# Editing a minibinder against a bacterial winged helix-turn-helix regulator

A largely helical surface that mixes hydrophobic side chains with charges and hydroxyls poses a problem of balance. Covering the nonpolar parts is favorable, but any polar group buried along with them loses its water and needs a new partner. That was the problem set for an 80-residue minibinder by a bacterial winged helix-turn-helix transcriptional regulator. All structures and binding outcomes here were computed, and none was measured.

Target sequence: MALILLCSCIEHPFVNRMKSRRLNKETHTIDSGQGNKDADSFRILQILEEVAEGRPVTQRDLSKKLGIGLGMVNSYLKRLAQQGYIQIGHAGKRRLYYLLTPVGIAEKSLLTYRYIIKSYQVFSDARERIGNFFAELEREGVKSIVLYKATVIAEISLLALQNSSLDLVAIVDDTGAGKRFLGYRIQPVEALQVLSFDKLLITSEDPIEKVSGHLEQYGVKRERLCSLK

Starting binder: MSPRRRLLMRSLIRRFVRRYSRFLNPPIFSPEFLRKVFRPDVDFFSEELGFDEESVREYLKKVYAEELGGEILEIISEDD

Co-folded model of the target and the binder:
């Protein structure tokens, strides 16, 4: 559960392209088994997390949760036991159980820290690219923007705006109208009829054509729309 | 720092720290891990994201205490 939240907190096509670009840069010189160490580390962390929860867990359960074959699960468990990270014991005649050792607890904590740091790096890379896009808007004479939908990209955009001269006029999203989003109150899309702004940034996954068709009834012409590439 | 910027900082810190807390239920959470995470967290929110460092330190410690336990604050302060 916690690993899913850690990995999914930055889920967006734009962010996923940043993850792919960064991964390629880190491994571009070698297409060897070195990249498998990161995949191994993630699978090891998932196994240690499941063992740490204290409930009986079978290799079949782990196979389903990790999306890998039983043979690979068995190999990971044997390796973790050989490394001293887990102990394998018997409950009755045929049931195995797994326990974290003190070294295994420490390893789990260090692996968690590494994945948290990697998440920060992806977030920072996305913020830098969005900041460069805002600098381009500034050079075009844009002074004020609206964010279309309260997404992860809108969150990162708010951070990039901290270093920009652009004024954020509003965040508009019918789904969350009236709710707070990172210190802003989300406005309904119809507010666009009375708002004064230069550009609307599409932060959702919607195609610009769909958004343009939707927003035209509120007086927002297509030329005022922009999206991240 | 403006009130709106402070709300943004606080929301982001809570979101990021809550990711740890789901892994690190007591007793598997260690002072060494907290020290390793605290300094990078402060640097991330202050240097990378541009929030006031003292405000980040203060609020980050508060969220750590709320999510992970109050005794942790003294351990972090000794290394700060």
């Amino acid at each position: 559960m916690a690993l899913i939240l850690l990995c999914s907190c930055i889920e967006h096509p734009f962010v996923n392209r940043m993850k792919s670009r960064r991964l390629n840069k880190e491994t571009h010189t070698i297409d060897s088994g070195q990249g498998n160490k990161d995949a191994d580390s993630f699978r090891i962390l998932q196994i240690l997390e499941e063992v740490a929860e204290g409930r009986p867990v079978t290799q079949r359960d782990l196979s389903k949760k990790l999306g890998i074959g039983l043979g690979m699960v068995n190999s990971y468990l044997k390796r973790l036991a050989q490394q001293g990270y887990i102990q394998i014991g018997h409950a009755g005649k045929r049931r195995l159980y797994y326990l974290l050792t003190p070294v295994g607890i420490a390893e789990k904590s260090l692996l968690t820290y590494r994945y948290i740091i990697k998440s920060y790096q992806v977030f920072s890379d996305a913020r830098e690219r969005i900041g460069n896009f805002f600098a381009e808007l500034e050079r075009e004479g844009v002074k004020s923007i609206v964010l279309y939908k309260a997404t992860v990209i809108a969150e990162i955009s708010l951070l990039a705006l901290q270093n920009s001269s652009l004024d954020l006029v509003a965040i508009v999203d019918d789904t969350g109208a009236g709710k707070r989003f990172l210190g802003y109150r989300i406005q309904p899309v119809e507010a666009l009829q009375v708002l004064s702004f230069d550009k609307l940034l599409i932060t959702s996954e919607d195609p610009i054509e769909k958004v343009s068709g939707h927003l035209e009834q509120y007086g927002v012409k297509r030329e005022r729309l922009c999206s991240l590439k | 720092m403006s009130p709106r910027r402070r709300l943004l900082m606080r929301s982001l810190i809570r979101r990021f720290v809550r990711r740890y807390s789901r892994f690190l239920n007591p007793p598997i959470f260690s002072p060494e891990f907290l020290r390793k995470v605290f300094r990078p967290d402060v640097d991330f929110f202050s240097e990378e994201l541009g929030f006031d460092e003292e405000s980040v330190r203060e609020y980050l410690k508060k969220v750590y205490a709320e999510e992970l336990g109050g005794e942790i604050l003294e351990i972090i302060s000794e290394d700060d």

Each step edited the incumbent, the best design up to that point. The first incumbent was the starting binder, which could not be placed reliably on the target.

## Step 1: L8E and R15H

Together, L8E and R15H were predicted to weaken binding. They made the binder's first helix less hydrophobic and less positive, but neither version had a dependable pose, so no contact explained the loss.

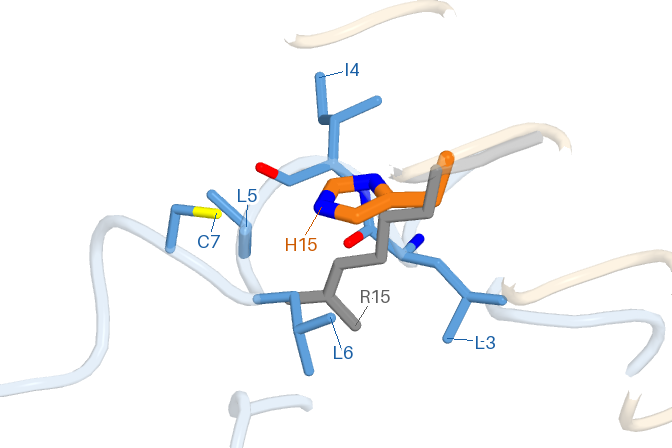
R15H near target L3, I4, L5, L6 and C7, with the old binder laid onto the new pose (old side chain gray, new one orange, target residues blue). Throughout, dashed lines are the polar contacts of just the one model drawn; the discussion ignores those that don't recur across predictions.

## Step 2: R5G and L7Y

R5G with L7Y left predicted binding about the same. The first helix gave up a charge for a flexible glycine and gained an aromatic ring, while its placement stayed uncertain.

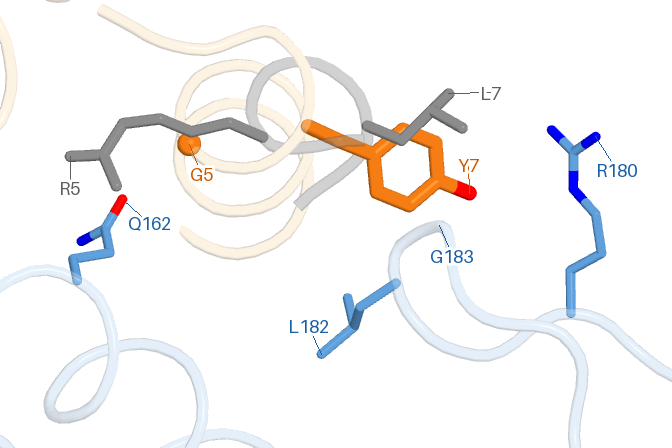
L7Y and R5G with target Q162, R180, L182 and G183.

## Step 3: S11Y and F23Y

The edits S11Y and F23Y made no appreciable difference to predicted binding. One enlarged a small polar residue in the first helix and the other added a hydroxyl to a ring, without producing a settled pose.

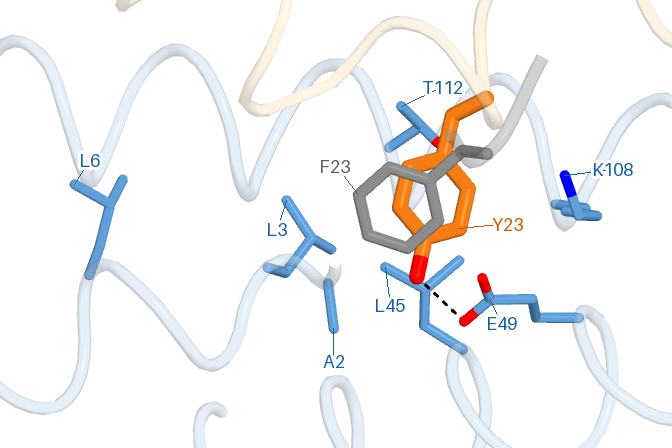
F23Y among target residues including L45, E49, K108 and T112.

## Step 4: R22M and F51N

Weaker binding was predicted for R22M with F51N. The first helix lost a charge and a loop lost an aromatic ring, but without a credible interface their effects could not be traced.

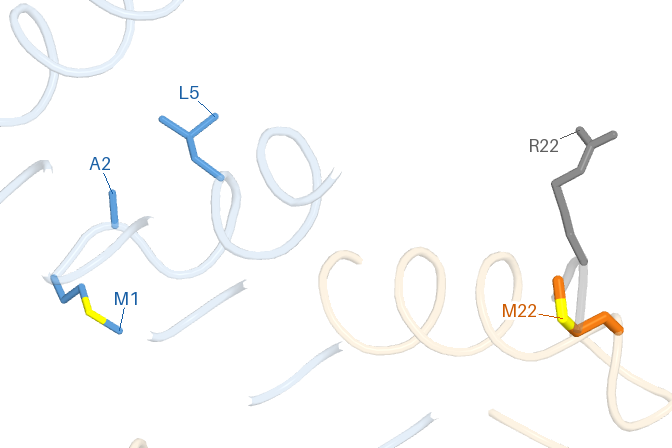
R22M with target M1, A2 and L5.

## Step 5: L12N

On its own, L12N was predicted to weaken binding. Asparagine is more polar than leucine and less suited to a helix. Either property might have mattered, though the docking remained too uncertain to tell.

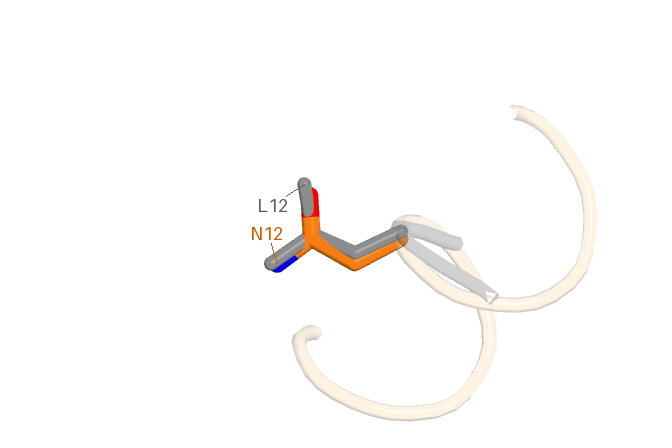
L12N, with the old binder laid onto the new pose and no target residue close enough to draw.

## Step 6: F23P and L49E

Combining F23P with L49E was predicted to weaken binding. Each of the first two helices lost a large hydrophobic side chain, and proline may have strained the first. There were still no trustworthy contacts, and the starting binder remained the incumbent.

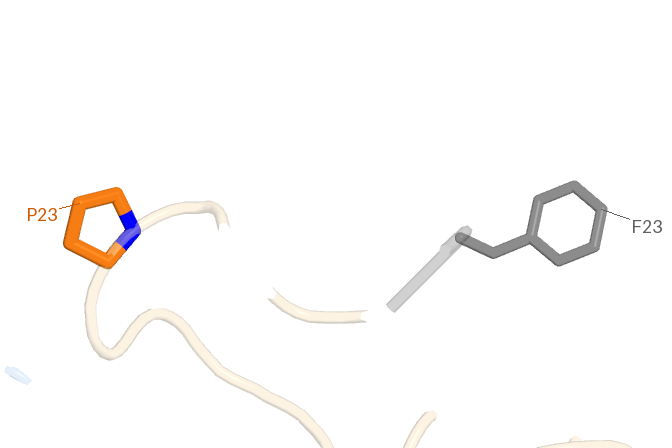
F23P, with the old binder superposed on the new pose and no target residue within drawing range.

## Step 7: Y20H and I28T

Y20H and I28T were predicted to strengthen binding greatly, and both were carried forward. The binder now took up a defined pose. Its H20, in the first helix, lay against target Y115, I116 and Y120 and hydrogen-bonded to target S119. In the following loop, T28 rested against target K108 and formed a hydrogen bond with it.

Both new side chains combined close packing with a polar partner, which plausibly helped fix the binder's orientation. Because they arrived together, neither could be given the credit alone.

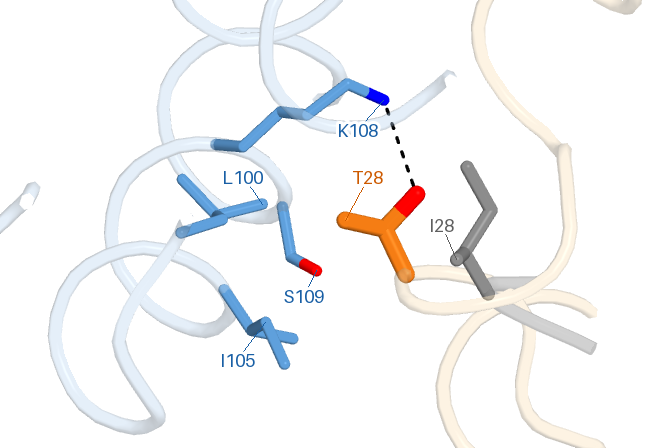
I28T with target L100, I105, K108 and S109.

## Step 8: L12E

The single edit L12E was predicted to weaken binding severely. In the incumbent's first helix, L12 sat against target F123 and E155, whereas the variant had no reliable pose. Glutamate probably paid for burying a charge beside an aromatic ring and another acid. Together with the earlier L12N, this suggested a need for a nonpolar side chain.

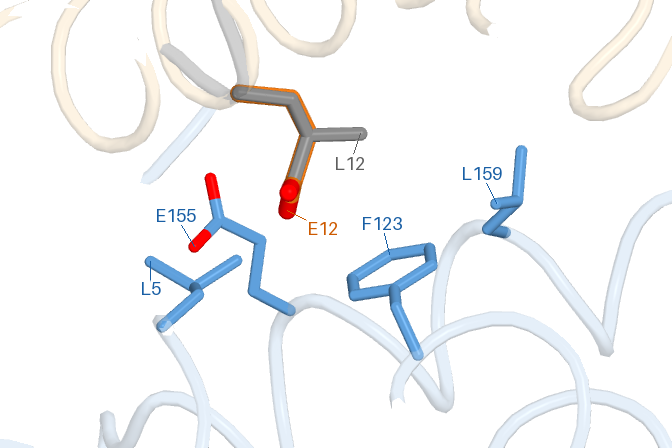
L12E laid onto the earlier design's pose, with target L5, F123, E155 and L159.

## Step 9: T28E and F51W

Much weaker binding was predicted when T28E was paired with F51W. Binder E28 lost threonine's hydrogen bond and packing with target K108 and only grazed target A52, L100 and I105. At the other loop position, W51 leaned on target L159, which F51 had scarcely reached. Binder D41 gained packing against target Y120, but binder R15 and F33 lost theirs against target V152 and Y113, respectively.

An acid placed near a lysine thus did not guarantee a salt bridge. Losing the threonine contacts was a plausible cause, although the bulkier tryptophan could also have shifted the interface.

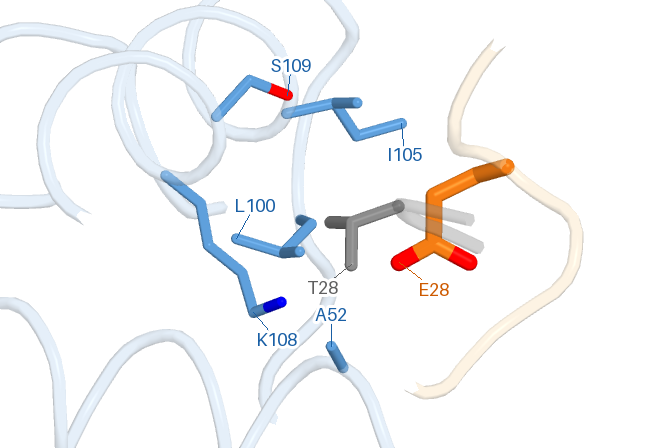
T28E with target A52, L100, I105, K108 and S109.

## Step 10: D41F

D41F, in the second helix, was predicted to weaken binding. Aspartate had hydrogen-bonded to target Y120. Phenylalanine could only pack against that tyrosine, and binder F45 lost its own contact with it. The new ring seemed to sacrifice a polar bond while competing with a neighbor for the same surface.

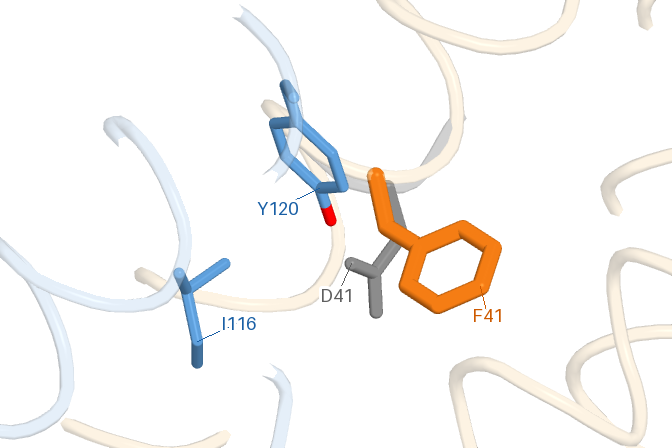
D41F with target I116 and Y120.

## Step 11: D41S

D41S was predicted to strengthen binding, and it joined Y20H and I28T in the incumbent. Serine kept a hydrogen bond to target Y120 and also packed against it. Elsewhere on the second helix, E48 gained packing with target S124, while binder K36 and P40 eased away from target Y113.

Across aspartate, phenylalanine and serine, the simplest reading was that a small, neutral hydrogen-bonding group let the helix sit closely against the tyrosine without crowding it or burying a charge.

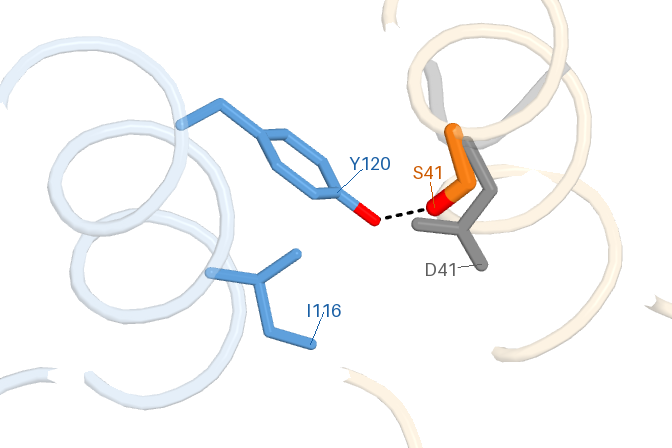
D41S with target I116 and Y120.

## Step 12: L8H and F33H

Introducing L8H and F33H was predicted to weaken binding sharply. Binder L8 had lain against target E155, L158 and L159, and binder F33 against target S109, T112 and Y113. With a polar imidazole at both positions, one on each helix, the pose was no longer dependable. Either edit, or both, could have been responsible.

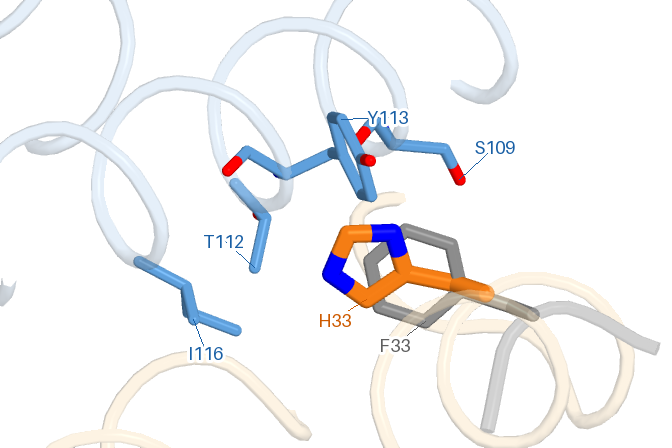
F33H laid onto the earlier design's pose, with target S109, T112, Y113 and I116.

## Step 13: F33Q

Predicted binding was essentially unchanged by F33Q, and the edit was not kept. Glutamine exchanged the ring's packing against target S109, T112 and Y113 for a hydrogen bond to that serine. Binder R22 gained a salt bridge to target E50, while binder N25 lost its hydrogen bond to target E49 and binder L49 its contact with target R127.

The gains and losses apparently cancelled. That the ring was dispensable cast suspicion on L8H in the previous step, although histidine need not behave like glutamine.

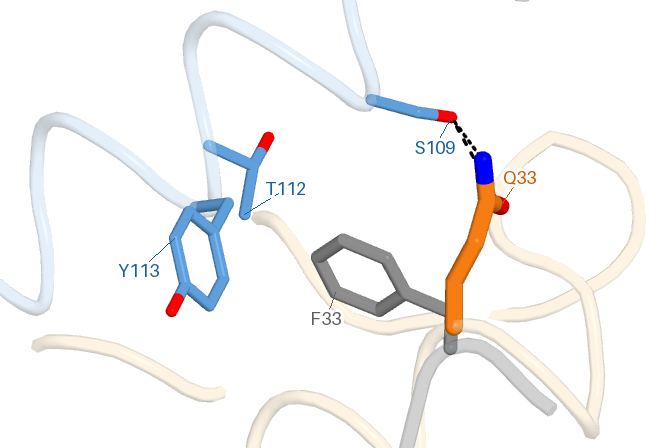
F33Q with target S109, T112 and Y113.

## Step 14: N25S and F38Y

N25S and F38Y were predicted to have little effect on binding, so the incumbent stood. Serine in the loop hydrogen-bonded to target E49 as asparagine had, and binder position 38, in the second helix, made no persistent target contact with either ring.

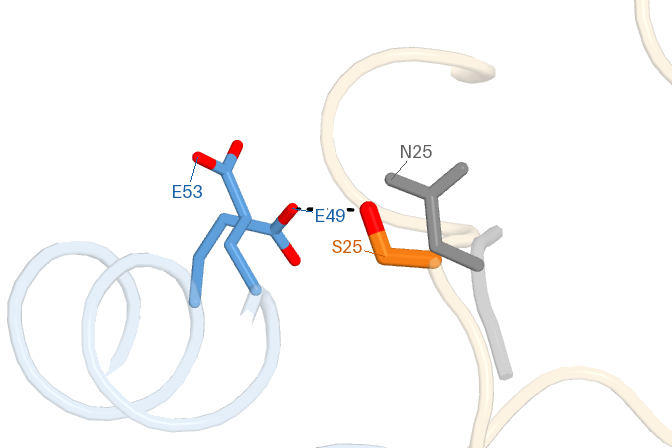
N25S with target E49 and E53.

## Step 15: F23R and E48R

A large weakening of binding was predicted for F23R with E48R. Binder F23 had nestled among target F42, L45, E49, T112 and Y115, its backbone hydrogen-bonded to target K108. Arginine retained only target E49, now with a salt bridge. On the second helix, R48 kept a backbone hydrogen bond to target R127 but lost glutamate's salt bridge to it, along with the packing and hydrogen bond to target S124.

The binder's loop also loosened, as N25 lost its bond to target E49 and T28 its packing against target I105 and K108, though binder K36 and P40 returned to target Y113. Vacating a hydrophobic patch and bringing like charges together were both likely costs, in unknown shares.

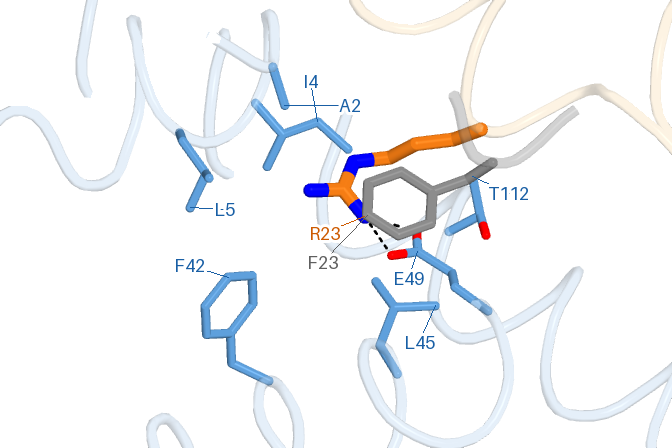
F23R among target residues including F42, L45, E49 and T112.

## Step 16: R22K

With R22K, predicted binding stayed about level, and arginine was retained. Both side chains merely brushed target E49 from the first helix, and both carried a positive charge. Binder L49 lost its packing against target R127 at no evident cost.

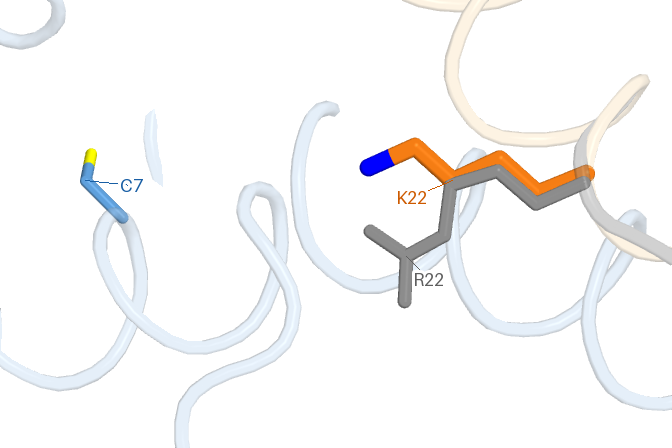
R22K with target C7.

## Step 17: L8F and K36Q

The pair L8F and K36Q was predicted to weaken binding. Binder F8 still met target L158 and L159 but left target E155 for Q162 and L182. Binder Q36 settled against target Y113, which lysine had only skimmed.

Contacts shifted along the first helix: binder S11, L12 and R15 replaced L7 against target L182, and binder R4 lost its packing and its hydrogen bond to the backbone of target G183. The larger ring may have displaced the helix, though K36Q was not tested separately.

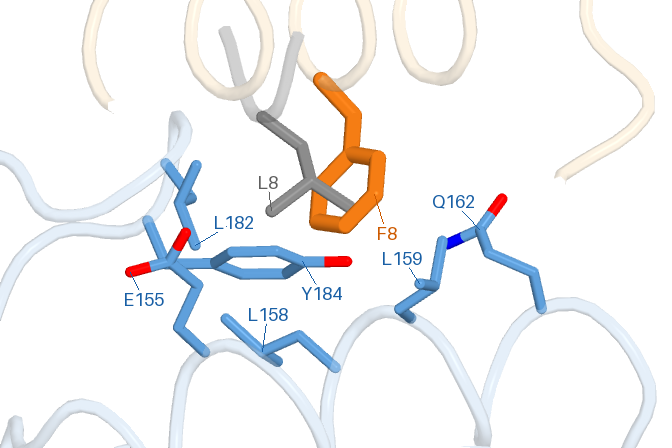
L8F with target E155, L158, L159, Q162, L182 and Y184.

## The design with Y20H, I28T and D41S

The best design overall carried Y20H, I28T and D41S. It had a confidently modelled interface and was predicted to bind far more strongly than the start.

Final binder: MSPRRRLLMRSLIRRFVRRHSRFLNPPTFSPEFLRKVFRPSVDFFSEELGFDEESVREYLKKVYAEELGGEILEIISEDD

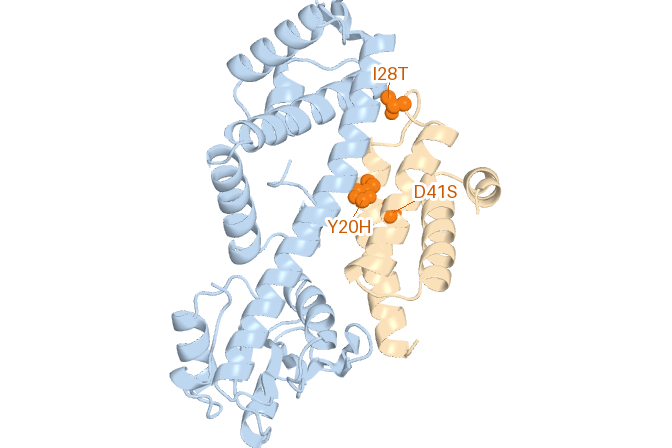
The whole final complex, with the target pale blue, the binder pale orange and the Y20H, I28T and D41S side chains as orange spheres.

The predictions favored compact, neutral hydrogen-bonding side chains along the target helix running through K108 and Y120. Binder H20 and T28, introduced as a pair, met target S119 and K108, and binder S41 met target Y120. They also favored keeping a hydrophobic face on the first helix, with L8 against target L158 and L159, L12 against target F123, and F23 among target F42, L45 and Y115. An acid at binder position 48 complemented target R127. The evidence for positions 8, 23 and 48 came only from paired edits, while binder positions 22, 25, 33 and 38 each tolerated a substitution.

The predictions argued most directly against a polar or charged residue at binder position 12 and a bulky ring at 41. Less certainly, they disfavored replacing leucine at 8, putting glutamate at 28, or putting arginine at 23 or 48.